Engineer: A glutamate on a target helix sits at the centre of this site, with several nanobody residues gathered around it. The target is an AsnC/Lrp ligand binding domain-containing transcription regulator from Rhodobacterales.

Its sequence is MSTCVFIQIRCKPGSTYKVAEDIALREFHSELYSTSGDYDLLMKAYIPSDEDVGKYINDHLLDIVGIERSLTTMTFKAF

The starting nanobody is QVQLQESGGGLVQAGGSLRLSCAASGTSFIIHIMGWYRQAPGKEREFVATITYYGTTKYADSVKGRFTISRDNAKNTVYLQMNSLKPEDTAVYYCAVLDLARREPAYWGQGTQVTVSS

Here is the predicted structure of the unmutated complex.
Amino acid sequence: MSTCVFIQIRCKPGSTYKVAEDIALREFHSELYSTSGDYDLLMKAYIPSDEDVGKYINDHLLDIVGIERSLTTMTFKAF
Amino acid sequence: QVQLQESGGGLVQAGGSLRLSCAASGTSFIIHIMGWYRQAPGKEREFVATITYYGTTKYADSVKGRFTISRDNAKNTVYLQMNSLKPEDTAVYYCAVLDLARREPAYWGQGTQVTVSS
């Protein structure tokens, strides 16, 4: 069983596509898009229900070179 | 549409080496992620290696240390150097382009046979 989260990622200038490629190799996201605004990428991901969400994201995502900050939105119900 | 053309397969003795090539054509866009998969008779297609446009690589555990993936971005060509080949490496090897947005293969080559005799 898994929890759906959305993650906005701000990248070091000029590195967004390299960061996106590196995310894809982690086999982490189900969907990934470049976006306008304060963040550069929007990711949809499923986190195993028996994992600490914050630790899981930190361990599987946030060590990628070029990520400056991220914002995770937890979800409660899919309609 | 992306077209993928593999070459370099063949018959080789165990312990030997082969180098596979796969040229991509039919697009002016950057091909972000290219890779190799393989399928042995009676088995499911399995991941072998991927490489990104910017050079990050990933390997299946069964080939790590023996196989090396590389690419020439100017030619839109990906290579698989296969060293220390074993009979269990015998399979049809497929080149693939992965959809970055959904992390799944979007285009496949026709495959090239690799046979490793003991």

Numbering runs sequentially along each chain, without an antibody scheme. How do the two meet?

Analyst: The structures and binding outcomes here all come from a prediction model, not from measurement. That glutamate is the target's Glu21, and the binder's His32 in CDR1 and Thr52, Tyr53 and Tyr54 in CDR2 hydrogen-bond to it. CDR3 reaches from the same helix to the target's loop at Glu27 and His29 and the strand beyond. Each mutant is compared with the reference, the best design so far.

Engineer: The binder's Tyr53 bonds to Glu21 through its backbone. What does Y53F do?

Analyst: It is predicted to be harmless, and the reference stays. Phe53 keeps the backbone bond, so the tyrosine hydroxyl appears dispensable.

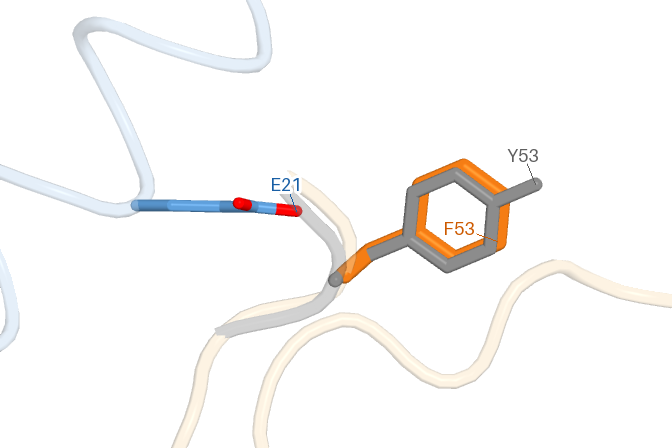
Y53F beside the target's Glu21, with the old side chain gray, the new one orange and target residues blue. Dashes in these pictures mark polar contacts in a single prediction; the text counts only contacts that most of the models share.

Engineer: In CDR1, Ile33 only grazes the target's Glu21, Ala24 and Leu25. How about I33V?

Analyst: Predicted affinity holds level, and the mutation is not kept. The shorter valine has no lasting target contact, while the binder's Leu100 gains one with Ala24. Those light isoleucine contacts probably contribute little.

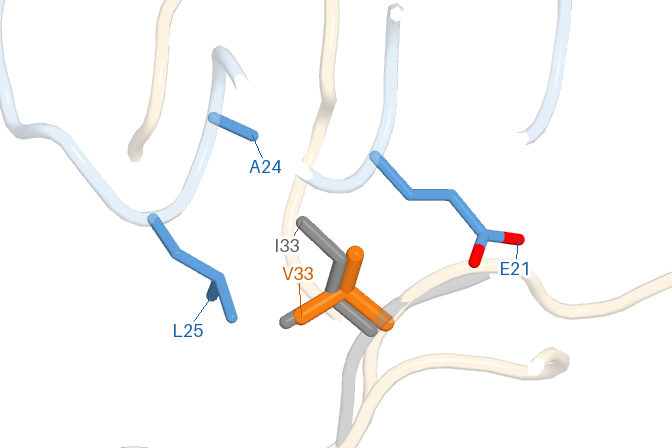
I33V with the target's Glu21, Ala24 and Leu25.

Engineer: And R102Y in CDR3? The arginine brushes the target's His29, Ser30, Glu31 and Tyr33.

Analyst: The calculation is indifferent, so Arg102 remains. The new ring lies against Glu31 and hydrogen-bonds to Tyr33, but closer contact brings no evident gain.

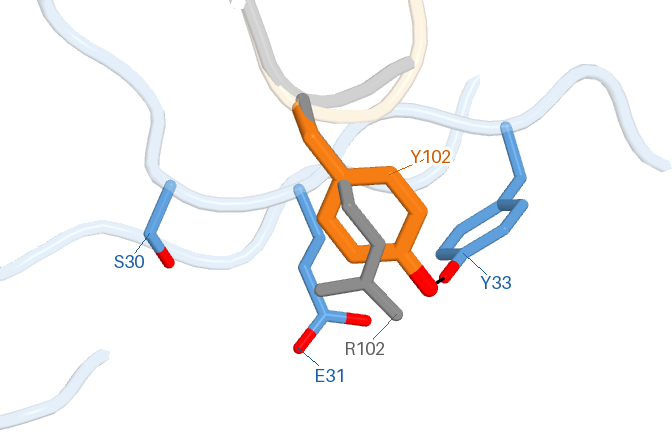
R102Y with the target's Ser30, Glu31 and Tyr33.

Engineer: Back at the binder's Ile33, with its faint hold on the helix, what about I33L?

Analyst: This mutant is a better predicted binder and becomes the reference. Leucine itself only skims the target's Ala24 and Leu25. Elsewhere, the binder's Leu100 settles against Ala24 and Arg102 hydrogen-bonds to the target's Tyr33. Leucine's different branching may let neighbouring loops fit better, but similar contacts appear in the neutral mutants, so they don't fully explain the gain.

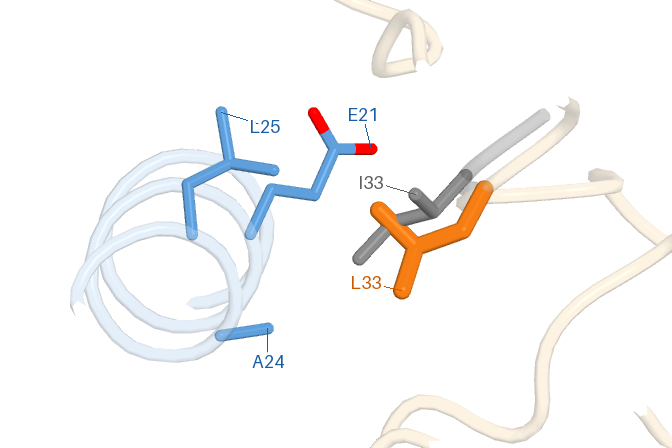
I33L with the target's Glu21, Ala24 and Leu25.

Engineer: The binder's Ala101 makes backbone hydrogen bonds with the target's His29 and Leu32. What happens with A101Y?

Analyst: It is predicted to be harmless, without displacing the reference. Tyrosine keeps those bonds, rests on the target's Glu31 and Tyr33, and hydrogen-bonds to the latter. However, Leu100 loses Ala24 and Arg102 loses its bond to Tyr33, so gains and losses may cancel.

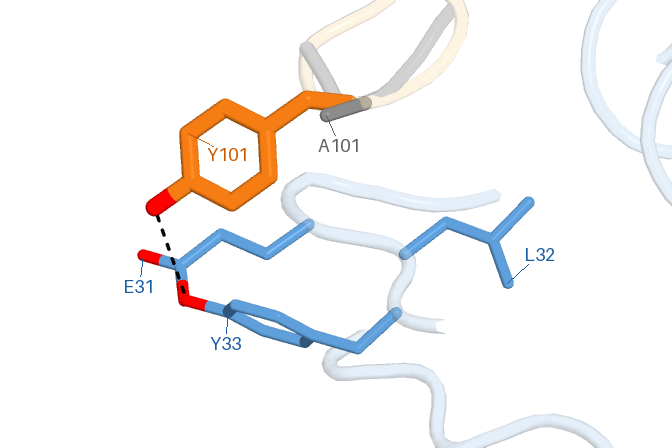
A101Y with the target's Glu31, Leu32 and Tyr33.

Engineer: In CDR2, Tyr54 lies against the target's Tyr17, Lys18 and Glu21, and its backbone bonds to Glu21. How does Y54R fare?

Analyst: Predicted affinity falls sharply, and the model cannot place the binder reliably. One possible cause is repulsion between arginine and the target's Lys18.

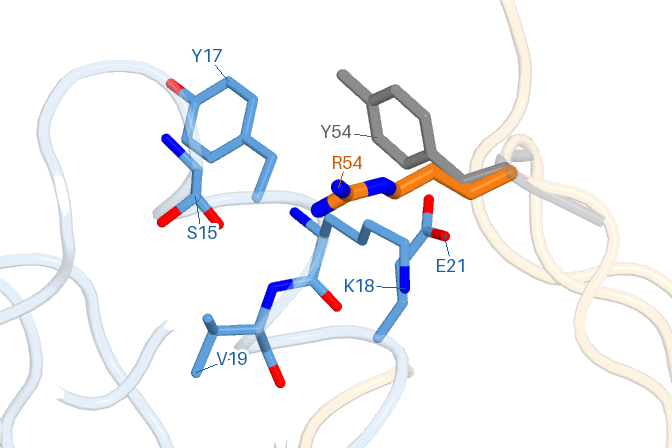
Y54R laid onto the reference pose, with the target's Ser15, Tyr17, Lys18, Val19 and Glu21.

Engineer: What if Y54S replaces that same ring with a small polar group?

Analyst: The calculation rates it about equal, so Tyr54 stays. Serine touches Lys18, keeps the backbone bond to Glu21 and adds a side-chain bond to it, although the binder's Tyr53 loses its own. The ring seems replaceable, perhaps because the new bond compensates.

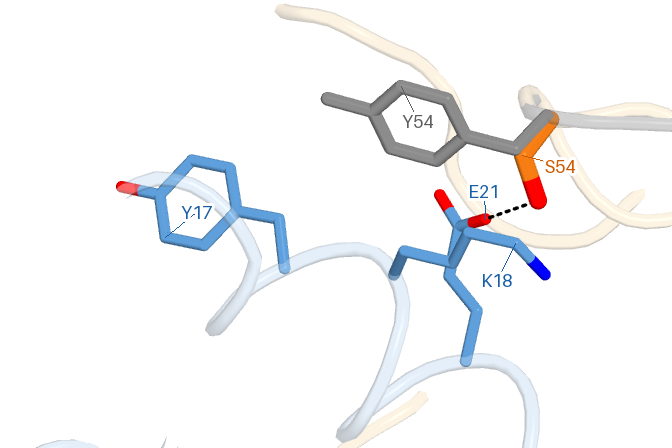
Y54S with the target's Tyr17, Lys18 and Glu21.

Engineer: Consider Y53G/T56E/L100M/R103D. Tyr53 has its backbone bond to Glu21, and Thr56 bonds to the target's Asp22 and touches Leu25. Leu100 contacts Ala20, Glu21, Ala24 and Leu32, Arg103 contacts Ala24, Glu27 and His29, and both bond to His29.

Analyst: The combination is strongly disfavored by the calculation, with no dependable binding arrangement. New carboxylates near the target's Asp22 and Glu27 could be repelled, and glycine could loosen CDR2, but no mutation can be blamed individually.

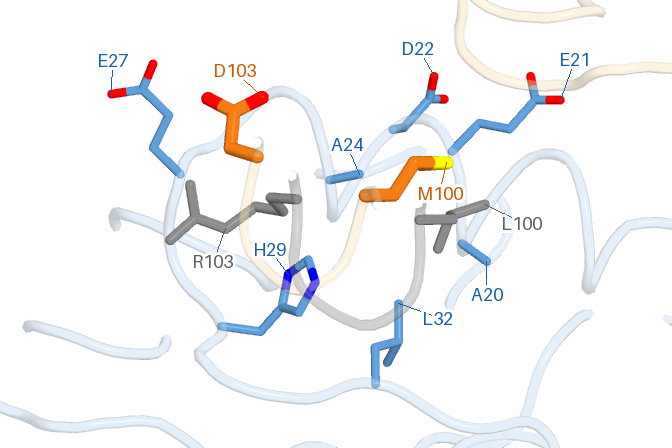
L100M and R103D laid onto the reference pose, with the target's Ala20, Glu21, Asp22, Ala24, Glu27, His29 and Leu32.

Engineer: What does Y54D do where the binder's tyrosine covers Tyr17, Lys18 and Glu21?

Analyst: It is predicted to be very harmful, and the pose becomes uncertain. Aspartate would bring a negative charge close to Glu21. Since serine is tolerated and arginine is not, this spot between Lys18 and Glu21 may reject either charge.

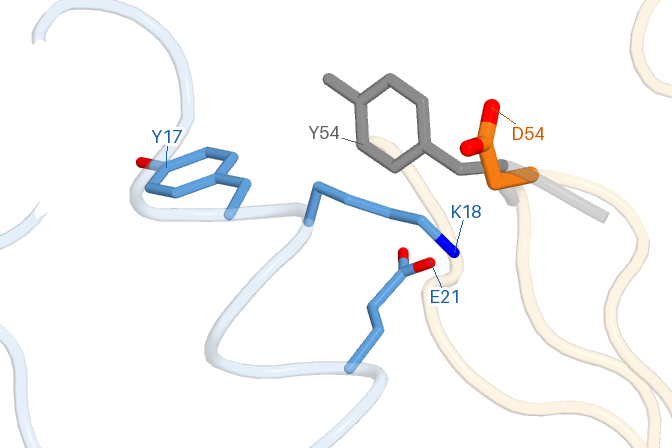
Y54D with the target's Tyr17, Lys18 and Glu21.

Engineer: Take Y54F/T57Q/A101L/R103K. Tyr54 sits on the helix, Thr57 just reaches the target's Leu25, Ala101 bonds to His29 and Leu32, and Arg103 spans Ala24, Glu27 and His29.

Analyst: This is a much poorer predicted binder, lacking a trustworthy pose. Y54F and R103K look conservative, yet they remove a hydroxyl and a guanidinium group, both versatile hydrogen-bonding partners. Which mutations cause the loss remains unresolved.

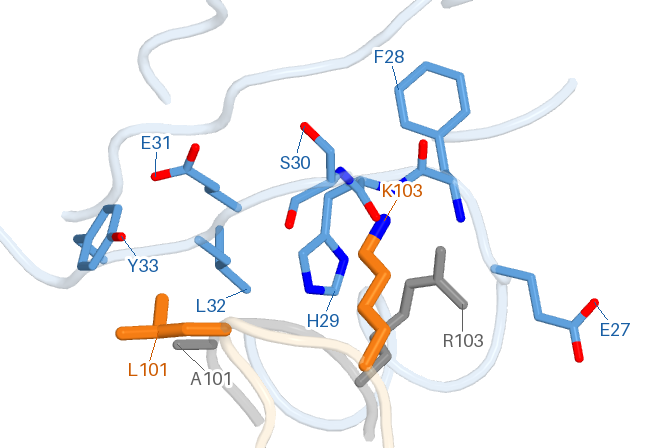
A101L and R103K laid onto the reference pose, with the target's stretch from Glu27 to Tyr33.

Engineer: The binder's His32 nestles against the target's Tyr17 and Glu21 and hydrogen-bonds to the glutamate. What about H32Y?

Analyst: Predicted affinity falls, and no clear placement emerges. Tyrosine is longer than histidine and may be unable to fit beside Tyr17 while bonding to Glu21.

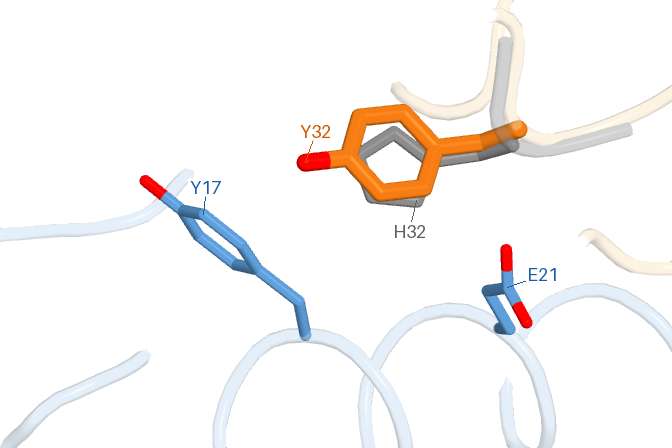
H32Y with the target's Tyr17 and Glu21.

Engineer: And T52P? That CDR2 threonine hydrogen-bonds to Glu21 and leans on both it and Leu25.

Analyst: It is disfavored by the calculation, which finds no convincing pose. Proline has neither a hydroxyl nor a backbone NH to offer Glu21, and its ring may also distort the loop.

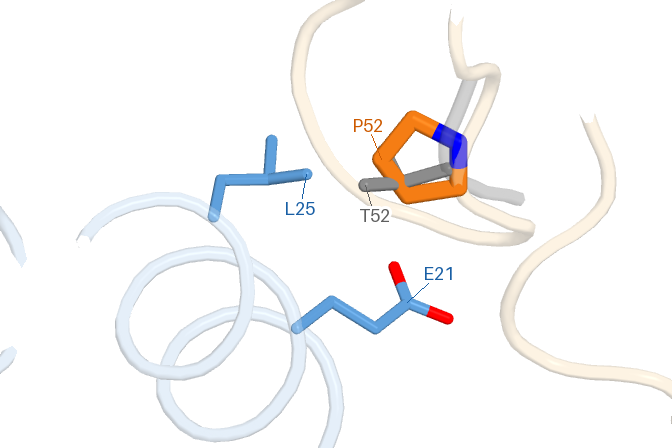
T52P with the target's Glu21 and Leu25.

Engineer: Next door, Y53P alters the residue that holds Glu21 by its backbone. What is the result?

Analyst: Predicted affinity drops steeply, leaving the binder's position unsettled. Phenylalanine is tolerated here, which points to the backbone. Proline removes the NH that presumably bonds to Glu21. Because Y54S loses that bond harmlessly, a forced change in loop shape probably matters too.

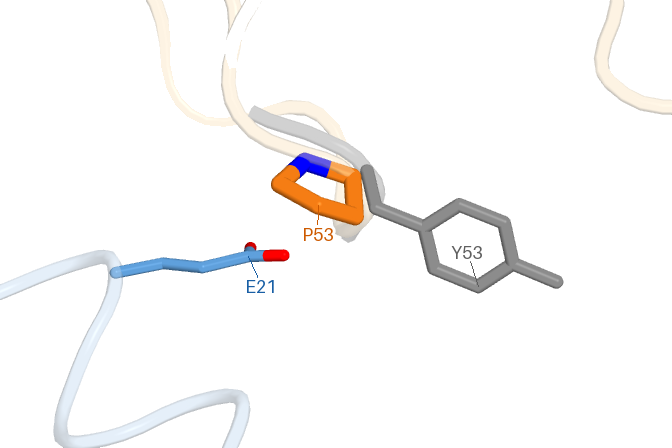
Y53P laid onto the reference pose, with the target's Glu21.

Engineer: The binder's Thr56 bonds to the target's Asp22 and rests on Leu25. How does T56S compare?

Analyst: It is predicted to be helpful and joins I33L in the reference. Serine keeps the Asp22 bond and gives up the Leu25 contact. Losing the methyl group may free the hydroxyl to align better, though the contacts alone don't show why it helps.

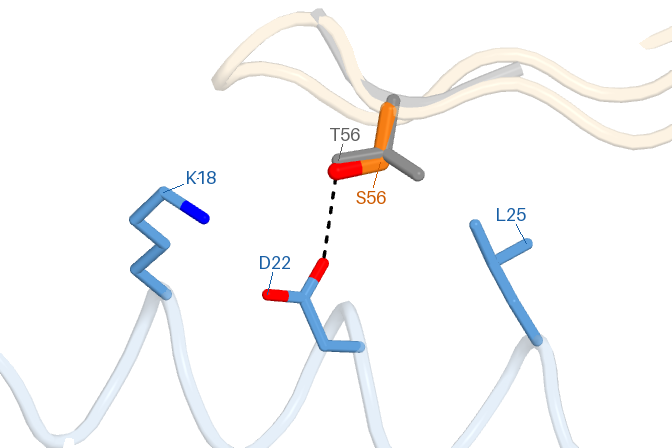
T56S with the target's Lys18, Asp22 and Leu25.

Engineer: The binder's Lys58 forms a salt bridge with the target's Glu27. What about K58R?

Analyst: Predicted affinity is essentially unchanged, so lysine stays. Arginine preserves the bridge and lies along Leu25 and Glu27, while Leu100 loses Ala24. Either positive side chain seems to serve.

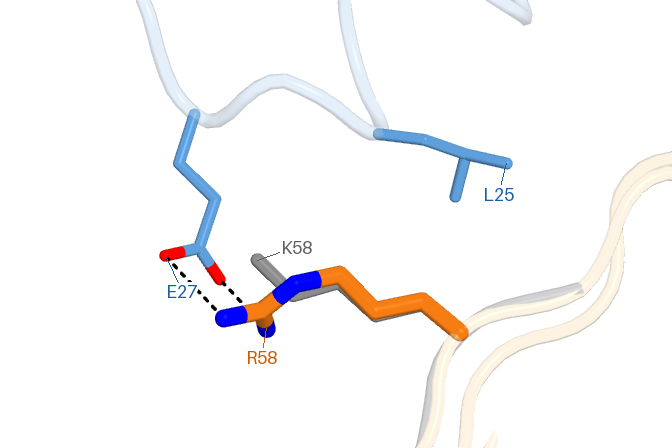
K58R with the target's Leu25 and Glu27.

Engineer: Then there is F29E/A101Y/R103P/E104G. The binder's Phe29 and Glu104 have no stable target contacts. Ala101 bonds to His29 and Leu32, and Arg103 touches Ala24, Glu27 and His29, bonding to the His29 backbone.

Analyst: The set is favored by the calculation and becomes the reference. The binder's Glu29 stays clear of the target. Tyr101 keeps the Leu32 backbone bond, covers Glu31 and Tyr33, and bonds to Tyr33. Pro103 fits against Glu27, His29 and Ser30, and the Gly104 backbone bonds to Glu27. The bonds from 101 and 103 to His29 disappear, Leu33 gains contact with Glu21, and Leu100 loses Ala24.

Proline's stiffness and glycine's freedom may together shape CDR3 to the target's loop, and dropping Glu104 may ease repulsion from Glu27. A101Y alone is neutral in an earlier reference, and no single mutation can take the credit.

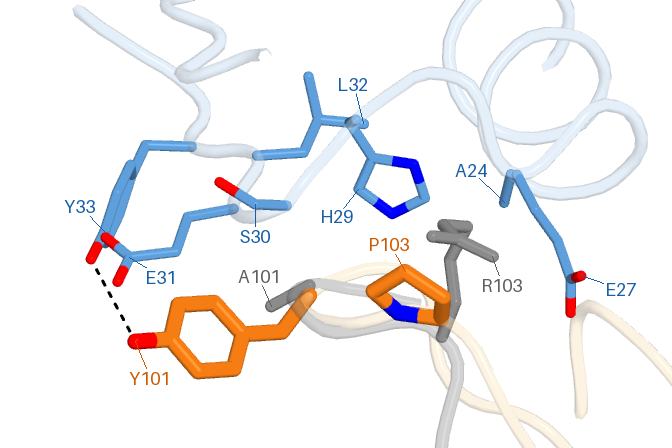
A101Y and R103P with the target's Ala24, Glu27, His29, Ser30, Glu31, Leu32 and Tyr33.

Engineer: The binder's Leu100 now sits against the target's Tyr17, Ala20 and Glu21, with a backbone bond to His29. What does L100Q do?

Analyst: It gives a poorer predicted binder. Glutamine keeps the backbone bond but trades the other contacts for Ala24. A polar amide probably suits the nonpolar surface of Tyr17 and Ala20 less well than leucine.

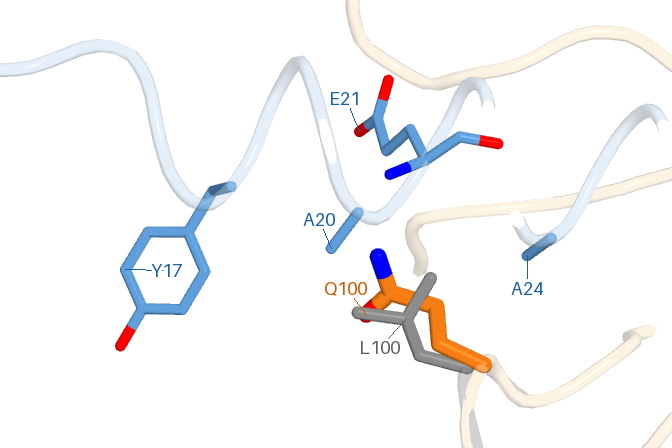
L100Q with the target's Tyr17, Ala20, Glu21 and Ala24.

Engineer: Which design is best overall, and what does this target want?

Analyst: It is F29E/I33L/T56S/A101Y/R103P/E104G, a far better predicted binder than the start, although confidence in its modelled interface is only moderate.

Its sequence is QVQLQESGGGLVQAGGSLRLSCAASGTSEIIHLMGWYRQAPGKEREFVATITYYGSTKYADSVKGRFTISRDNAKNTVYLQMNSLKPEDTAVYYCAVLDLYRPGPAYWGQGTQVTVSS

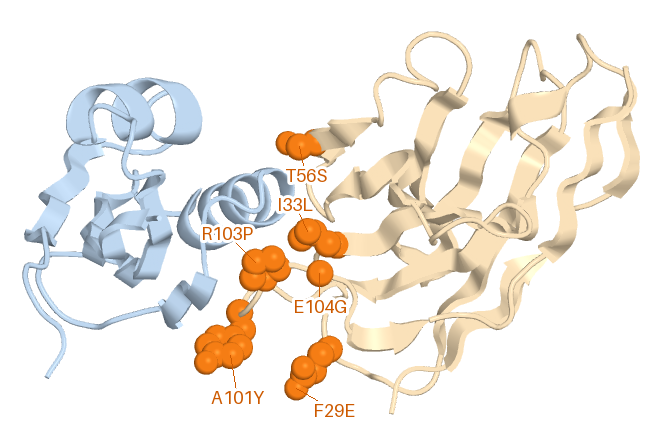
The final complex, with the target pale blue, the binder pale orange and side chains that differ from the start as orange spheres.

The predictions favor surrounding the target's Glu21 with hydrogen-bond donors: the binder's His32, Thr52 and the backbone at 53 and 54. Position 53 accepts either tyrosine or phenylalanine, and 54 accepts tyrosine or serine. They favor leucine at 33 and 100 against the helix, and a small hydroxyl at 56 facing Asp22, while lysine and arginine do equally well at 58. In CDR3, they favor Tyr101 along the target's strand with Pro103 and Gly104 at its loop, supported only as a set that includes F29E. They argue against proline at 52 or 53, a charge at 54, tyrosine at 32 and glutamine at 100.